Designing a minibinder against a Muribaculaceae DUF386 protein

The target is a DUF386 domain-containing protein from Muribaculaceae, and the sequence used here may be a single domain of it. The binding site is made up mostly of loops.

Target sequence: MFIGTTSDVRLATKLHPKIKKFFEFVATHNFEELPLGKIAIDGDNVFVMNLSIDGIEADKQPLEMHRNYIDIHVVLDGVEHIGWRPIERVSSYSQLYKVDDDCALSMDRPDFYVTLHTGDFCIVFPEDPHAPAISNGKIRKLIGKVKI

The starting design is a 93-residue minibinder with three helices: GKSRRERIREAFDQLMREIRYATNLYFGALEHLVETESRAELEEKFRNYMAVVERAFEEFARKAGGDVGAERREYERLAERIRERFRRFLASL

The two are predicted to dock like this:
């Protein structure tokens, strides 16, 4: 799991060429002027979900696990808490991996939570089961999807 | 392209791989739970796990639209092996 702020993406962009492509798109677009929902950057290889959502309670949010995509969570406005638990310690599945969704779910309690403020981002890899969108209020955010 | 029968079989084979993978992770986690959980708690967690596995197979069967008799028999054999593995795990305590 990699945590940073959009004011300095230099290290994050060295992780993968498609992560660099995502951050270049974010730096050159105003998402308040773009429609909510899916925006293609490079077909299915790199895309972004432009979202305005209500936060969920920590106890109700499952851990999500992906295999074919890296997620890049970027807070545009509000505060988001993201739970984390390493794949090796996941012991209880509420949904087995579904290929069509690139997702499995667990109701295991996260080991810890990170707090993201406006401009912060969190990159999660397949090894990073995570519980996103935890907040007492609304969250304006992006979810970048990078195919691996 | 692939025939409908070939697509059904590929989806089933993928499901069986996912069940085996999740089962190995589940039993790996059980080795740590024995330090803090009663036998009754372990049995309840196992029943819940098997319910997740069964829901996954029944979803596959519904999407296939019937004619999955061979796949159902293979699934049932795997499910019984998982139950046998759990019984052996409990007996080793």
């Amino acid at each position: 799991m990699f945590i940073g702020t959009t004011s300095d993406v230099r290290l994050a962009t060295k992780l993968h060429p498609k992560i660099k492509k995502f951050f270049e798109f974010v730096a050159t677009h105003n998402f308040e002027e773009l429609p909510l929902g899916k925006i293609a950057i490079d077909g299915d290889n790199v895309f972004v979900m432009n979202l305005s959502i209500d936060g969920i309670e920590a106890d109700k949010q499952p851990l999500e696990m992906h295999r074919n995509y890296i997620d890049i969570h970027v807070v545009l406005d509000g505060v988001e808490h993201i739970g984390w638990r390493p794949i090796e310690r996941v012991s209880s599945y509420s949904q087995l991996y579904k290929v069509d969704d690139d997702c499995a779910l667990s109701m295991d309690r996260p080991d810890f939570y990170v707090t993201l403020h406006t401009g912060d981002f969190c990159i999660v890899f397949p090894e990073d089961p995570h519980a996103p969108a935890i907040s007492n209020g609304k969250i304006r955010k992006l979810i970048g999807k990078v195919k691996i | 392209g692939k025939s409908r029968r070939e697509r059904i079989r590929e989806a089933f084979d993928q499901l069986m791989r996912e069940i085996r993978y999740a089962t190995n992770l589940y039993f790996g986690a059980l080795e740590h739970l024995v330090e803090t959980e009663s036998r009754a708690e372990l049995e309840e967690k196992f029943r819940n796990y098997m319910a997740v596995v069964e829901r996954a197979f029944e979803e596959f069967a519904r999407k296939a639209g019937g004619d999955v008799g061979a796949e159902r028999r293979e699934y049932e054999r795997l499910a019984e092996r998982i139950r046998e593995r759990f019984r052996r795990f409990l007996a080793s305590l």

The site centres on the target loop around S91 to K98, with R67 nearby. In the starting design, helices 1 and 2 lie against this surface. Each variant is made from the current lead, meaning the best design so far, and is compared with it. All structures and binding effects described here are predicted by computation, and none has been measured.

1. The mutation R55W puts a tryptophan on helix 2, replacing an arginine that has no consistent contact with the target. Predicted binding is weaker, and the starting design remains the current lead. The variant cannot be placed reliably on the target, so its contacts offer no explanation. A bulky, rigid ring may be harder to accommodate here than a flexible, charged chain.

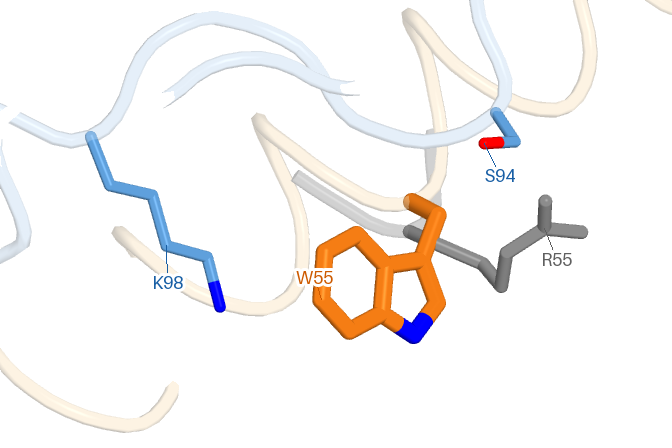
R55W with target S94 and K98, showing the old side chain in gray, the new one in orange and target residues in blue. The close-ups each come from a single predicted structure, whose polar contacts are dashed; some don't hold up in repeat predictions, and the text doesn't count them.

2. On helix 1, Y26L replaces a tyrosine that only grazes target S91. The modelled interaction gets stronger, and this variant becomes the current lead. Binder L26 now rests against S91, which suggests that a nonpolar side chain without the tyrosine hydroxyl settles more easily onto this part of the loop.

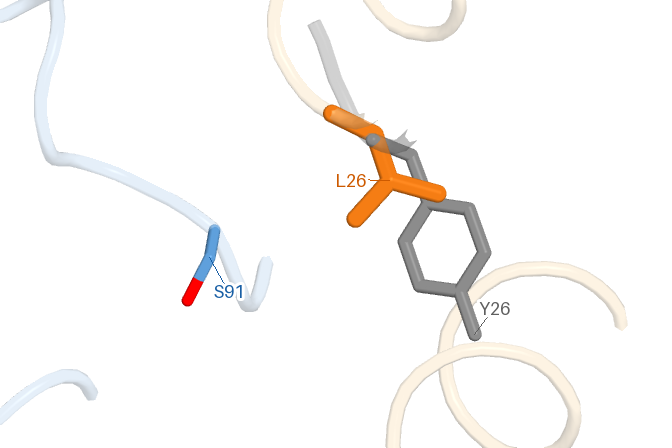
Y26L beside target S91.

3. L25Y changes the neighbouring helix 1 leucine, which lightly touches target I87, V90 and Y93. The mutation is computed to be unfavorable and is dropped. No dependable binding mode emerges for the variant. Those target residues form a largely hydrophobic patch, which may lack either room for the ring or a partner for its hydroxyl.

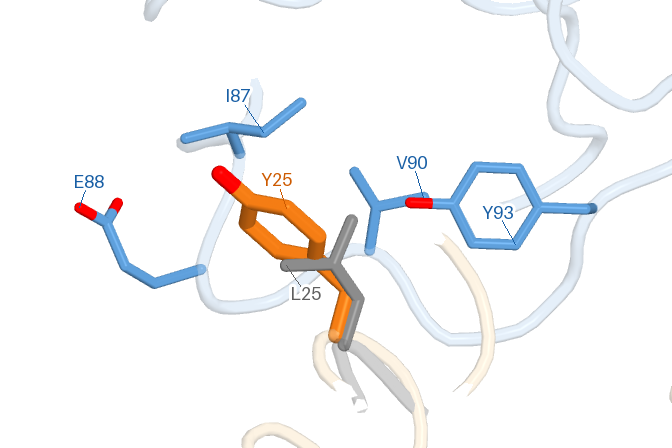
L25Y with target I87, E88, V90 and Y93.

4. S92E adds a negative charge at the end of helix 3, where the binder's own S92 makes no lasting contact with the target. Predicted binding is essentially unchanged, and the current lead stands. The glutamate finds no regular partner either, as expected for a position away from the interface.

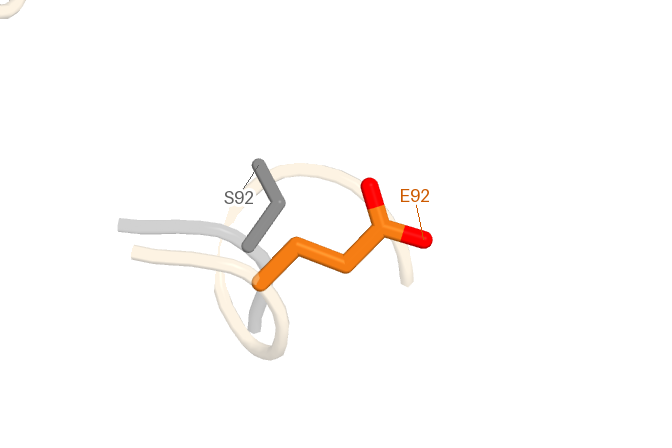
S92E on the binder, with no target residue near enough to draw.

5. E18D shortens an acidic side chain on helix 1 by one methylene group. The original glutamate forms a salt bridge with target R67 and lies against Y97. Predicted binding is much weaker, so E18 stays. The variant has no well-defined position on the target. Because the charge is preserved, reach is the likely issue: aspartate may be too short to meet R67 while also covering the Y97 ring.

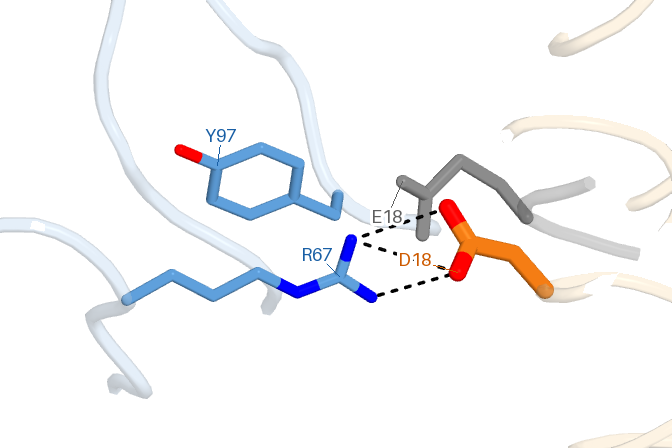
E18D with target R67 and Y97.

6. This variant combines Q14R, A22F and L26F on helix 1 with E59D on helix 2. In the current lead, binder Q14 contacts target V99, A22 sits against Y93, L26 rests on S91, and E59 forms a salt bridge with K98. Together the mutations are expected to enhance affinity, and all four pass into the new current lead. Binder F22 nestles among target Y93, L96, Y97 and A104, and F26 keeps the S91 contact, while R14 and D59 only brush V99 and K98, respectively. Elsewhere, binder K45 gains a hydrogen bond to target S92, and binder V52 meets Q95. An aromatic ring at position 22 plausibly fills a hydrophobic hollow that alanine leaves open, outweighing the lost salt bridge, but no variant isolates its contribution.

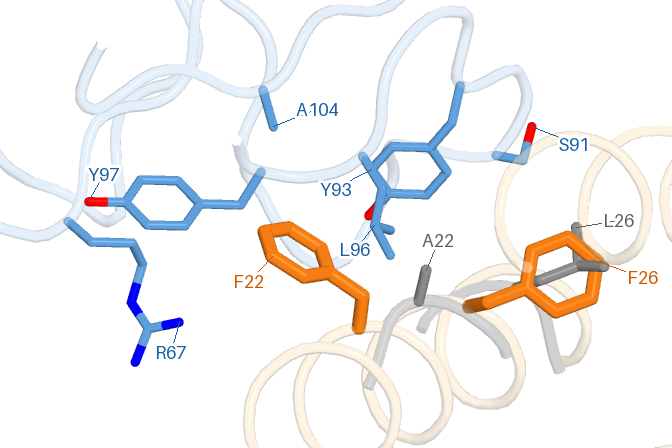
A22F and L26F with target R67, S91, Y93, L96, Y97 and A104.

7. E18F, G28M and H32F on helix 1 are made together with K63S on helix 2. Binder E18 pairs with target R67 and leans on Y97. The others make only glancing contacts, G28 with target E88, H32 with E88 and R89, and K63 with D100. The modelled interaction gets far weaker, and none of the four is kept. The bound arrangement is too uncertain to assign new contacts. Phenylalanine cannot form the R67 salt bridge, a likely cost given the E18D result, although the other mutations may contribute.

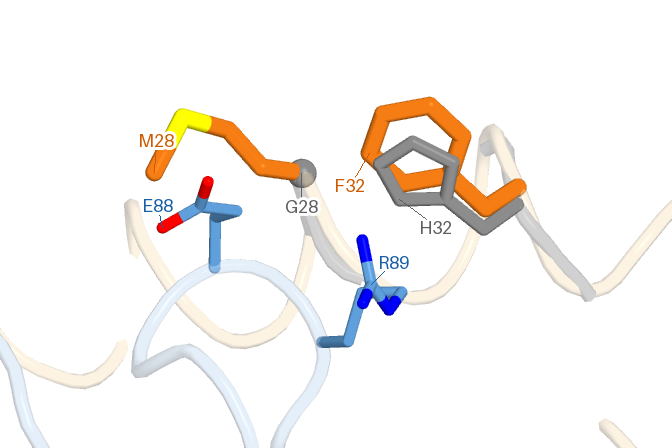
H32F and G28M near target E88 and R89, with the variant superimposed on the earlier design's pose.

8. A29M lengthens a helix 1 alanine that sits against target R89 and S91. This is computed to be strongly unfavorable, and the alanine is retained. Methionine touches the same residues, but other contacts disappear: binder Y21 with target R67, V52 with Y93, and the hydrogen bond from K45 to target S92. The longer side chain may act as a wedge that shifts both helices on the site.

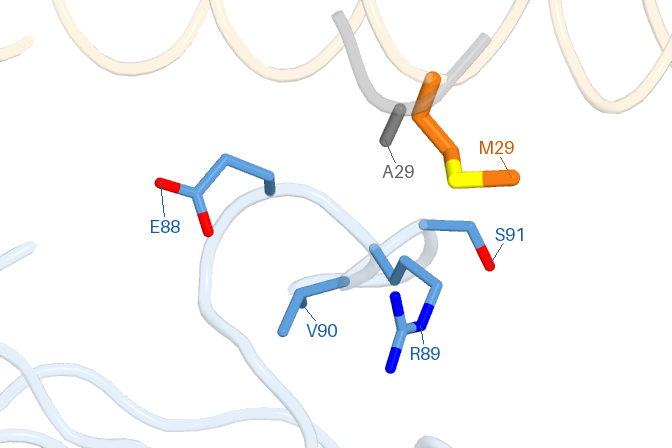
A29M with target E88, R89, V90 and S91.

9. E18D, I19E, F22K and L25A all fall on helix 1. Beforehand, binder E18 engages target R67 and Y97, I19 skims L96, F22 lies among Y93, L96, Y97 and A104, and L25 contacts I87. The set is expected to reduce affinity sharply, leaving the current lead in place. No credible model of the complex results. E18D is already very unfavorable alone, and placing charges beside a hydrophobic patch while trimming L25 probably adds to the penalty.

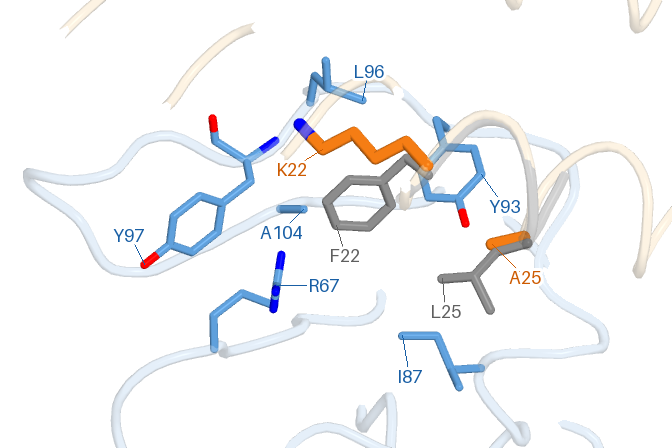
F22K and L25A with target R67, I87, Y93, L96, Y97 and A104, with the variant overlaid on the earlier design's pose.

10. On helix 2, K45M replaces a lysine that hydrogen-bonds to target S92. Predicted binding is weaker, so K45 remains. Methionine makes only marginal contact with target S91, and further along the helix binder V52 loses its contact with Y93, as does A56 with L96. The lysine's amino group may help tether helix 2 to the serines of the loop, a role that methionine, with no side-chain hydrogen-bond donor, cannot fill.

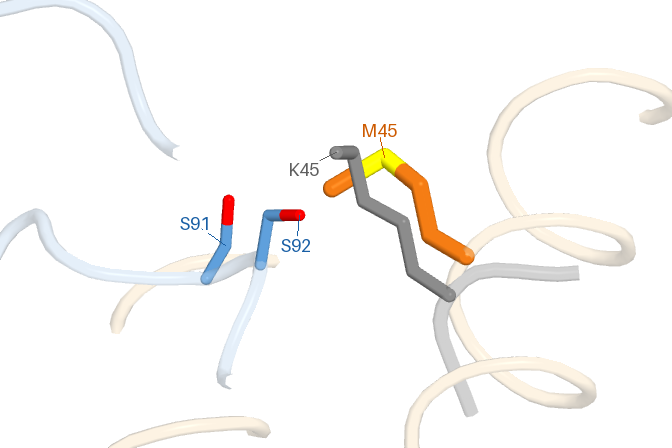
K45M with target S91 and S92.

11. H32R exchanges a helix 1 histidine that just reaches target E88 and R89. The mutation is computed to be favorable and joins the current lead. Binder R32 lies along E88 and donates a hydrogen bond to its backbone. Arginine's length probably lets it span a gap that histidine cannot. Its charge may also suit the acidic neighbour, though no salt bridge is modelled.

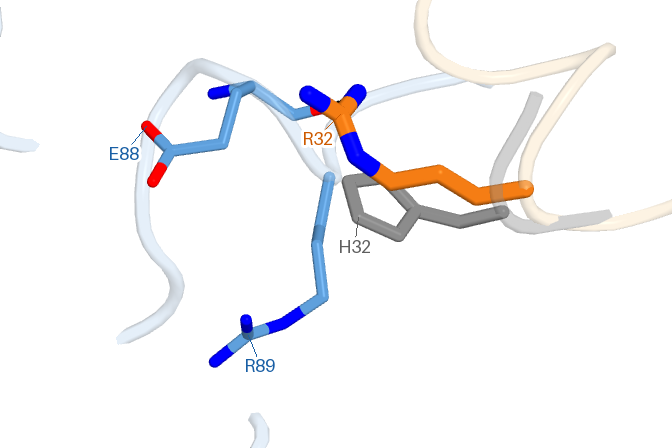
H32R with target E88 and R89.

12. A29R puts an arginine in place of the helix 1 alanine, which in the current lead rests on target S91. The modelled interaction gets weaker, and the mutation is set aside. Binder R29 still contacts S91, but F22 loses target A104, L25 loses I87, and K45 loses a hydrogen bond to S91. Binder D59 gains a salt bridge with target K98, while binder K63 brings a like charge close to that same lysine. As with methionine, a long side chain here appears to disturb how the rest of the binder sits.

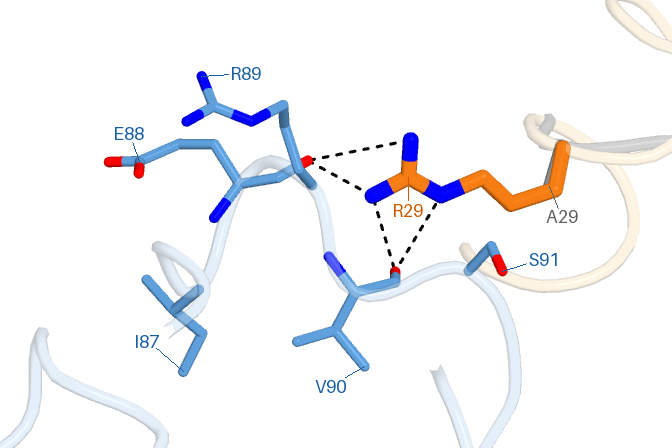
A29R with target I87, E88, R89, V90 and S91, with the old binder superimposed on the new pose.

13. Y49F removes the hydroxyl from a helix 2 tyrosine that lies against target Y93. Expected affinity stays about the same, and the current lead keeps its tyrosine. Phenylalanine preserves the contact with Y93, suggesting that the ring provides the packing and the hydroxyl adds little.

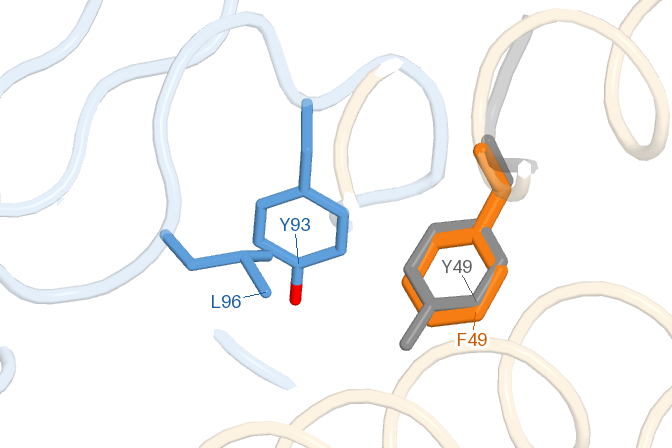
Y49F with target Y93 and L96.

14. This variant carries L25F and L33H on helix 1 and Y49D and D59K on helix 2. Binder L25 and Y49 sit against target I87 and Y93, respectively, while L33 has slight contact with S91 and D59 with K98. Predicted binding is far weaker, and the set is discarded. The binder's placement becomes uncertain, and the mutations cannot be judged separately. A ring at position 25 may crowd the loop, aspartate at 49 gives up aromatic packing, and lysine at 59 could repel target K98.

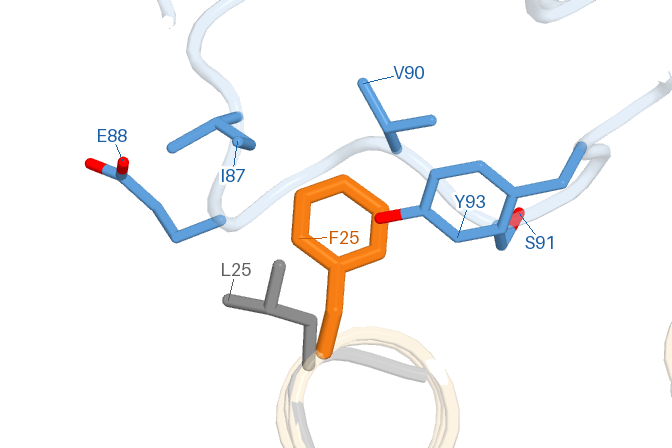
L25F with target I87, E88, V90, S91 and Y93, with the variant overlaid on the earlier design's pose.

15. F27L changes a helix 1 phenylalanine that has no persistent contact with the target. The mutation is computed to be roughly neutral and is not adopted. Leucine likewise stays out of the interface. Binder F22 picks up a contact with target R67, while K45 loses its hydrogen bonds to target S91 and S92. These shifts may offset each other, or they may reflect small differences between models.

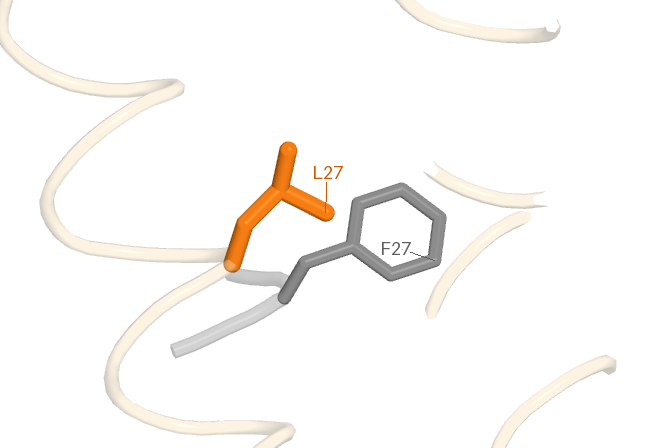
F27L on the binder, with no target residue close enough to show.

The best design overall is the one from variant 11: GKSRRERIREAFDRLMREIRYFTNLFFGALERLVETESRAELEEKFRNYMAVVERAFEDFARKAGGDVGAERREYERLAERIRERFRRFLASL

It differs from the start by Q14R, A22F, Y26F (by way of leucine), H32R and E59D. Its predicted binding is much stronger than that of the starting design, and its interface is modelled with confidence.

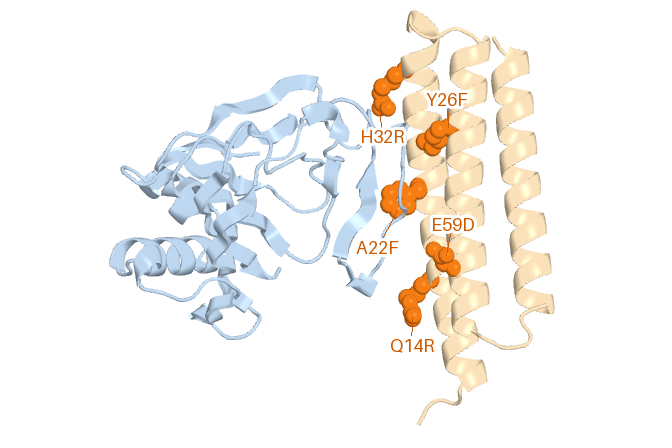
The whole final complex, with the target in pale blue, the binder in pale orange and side chains that differ from the start as orange spheres.

Against this target, the predictions favor a hydrophobic centre flanked by long polar side chains. On binder helix 1, that means glutamate at 18 to reach target R67, leucine at 25 against I87, and a small alanine at 29 against S91. A nonpolar residue suits position 26, and arginine at 32 reaches the backbone of target E88. Phenylalanine at 22 covers target Y93, L96, Y97 and A104, although its benefit is inferred from a combined variant. Binder Y21, which is never varied, hydrogen-bonds to target E127.

On helix 2, the predictions favor lysine at 45 for target S91 and S92, and accept either tyrosine or phenylalanine at 49 against Y93. Binder V52 lies along target S94, Q95 and L96, and R55 hydrogen-bonds to the S94 backbone in the final model. The single mutations argue against shortening E18, placing a long side chain at 29, putting tyrosine at 25 or tryptophan at 55, and removing the amino group at 45. With less certainty, the combined variants argue against charged residues at 19, 22 and 49, which face the hydrophobic part of the site.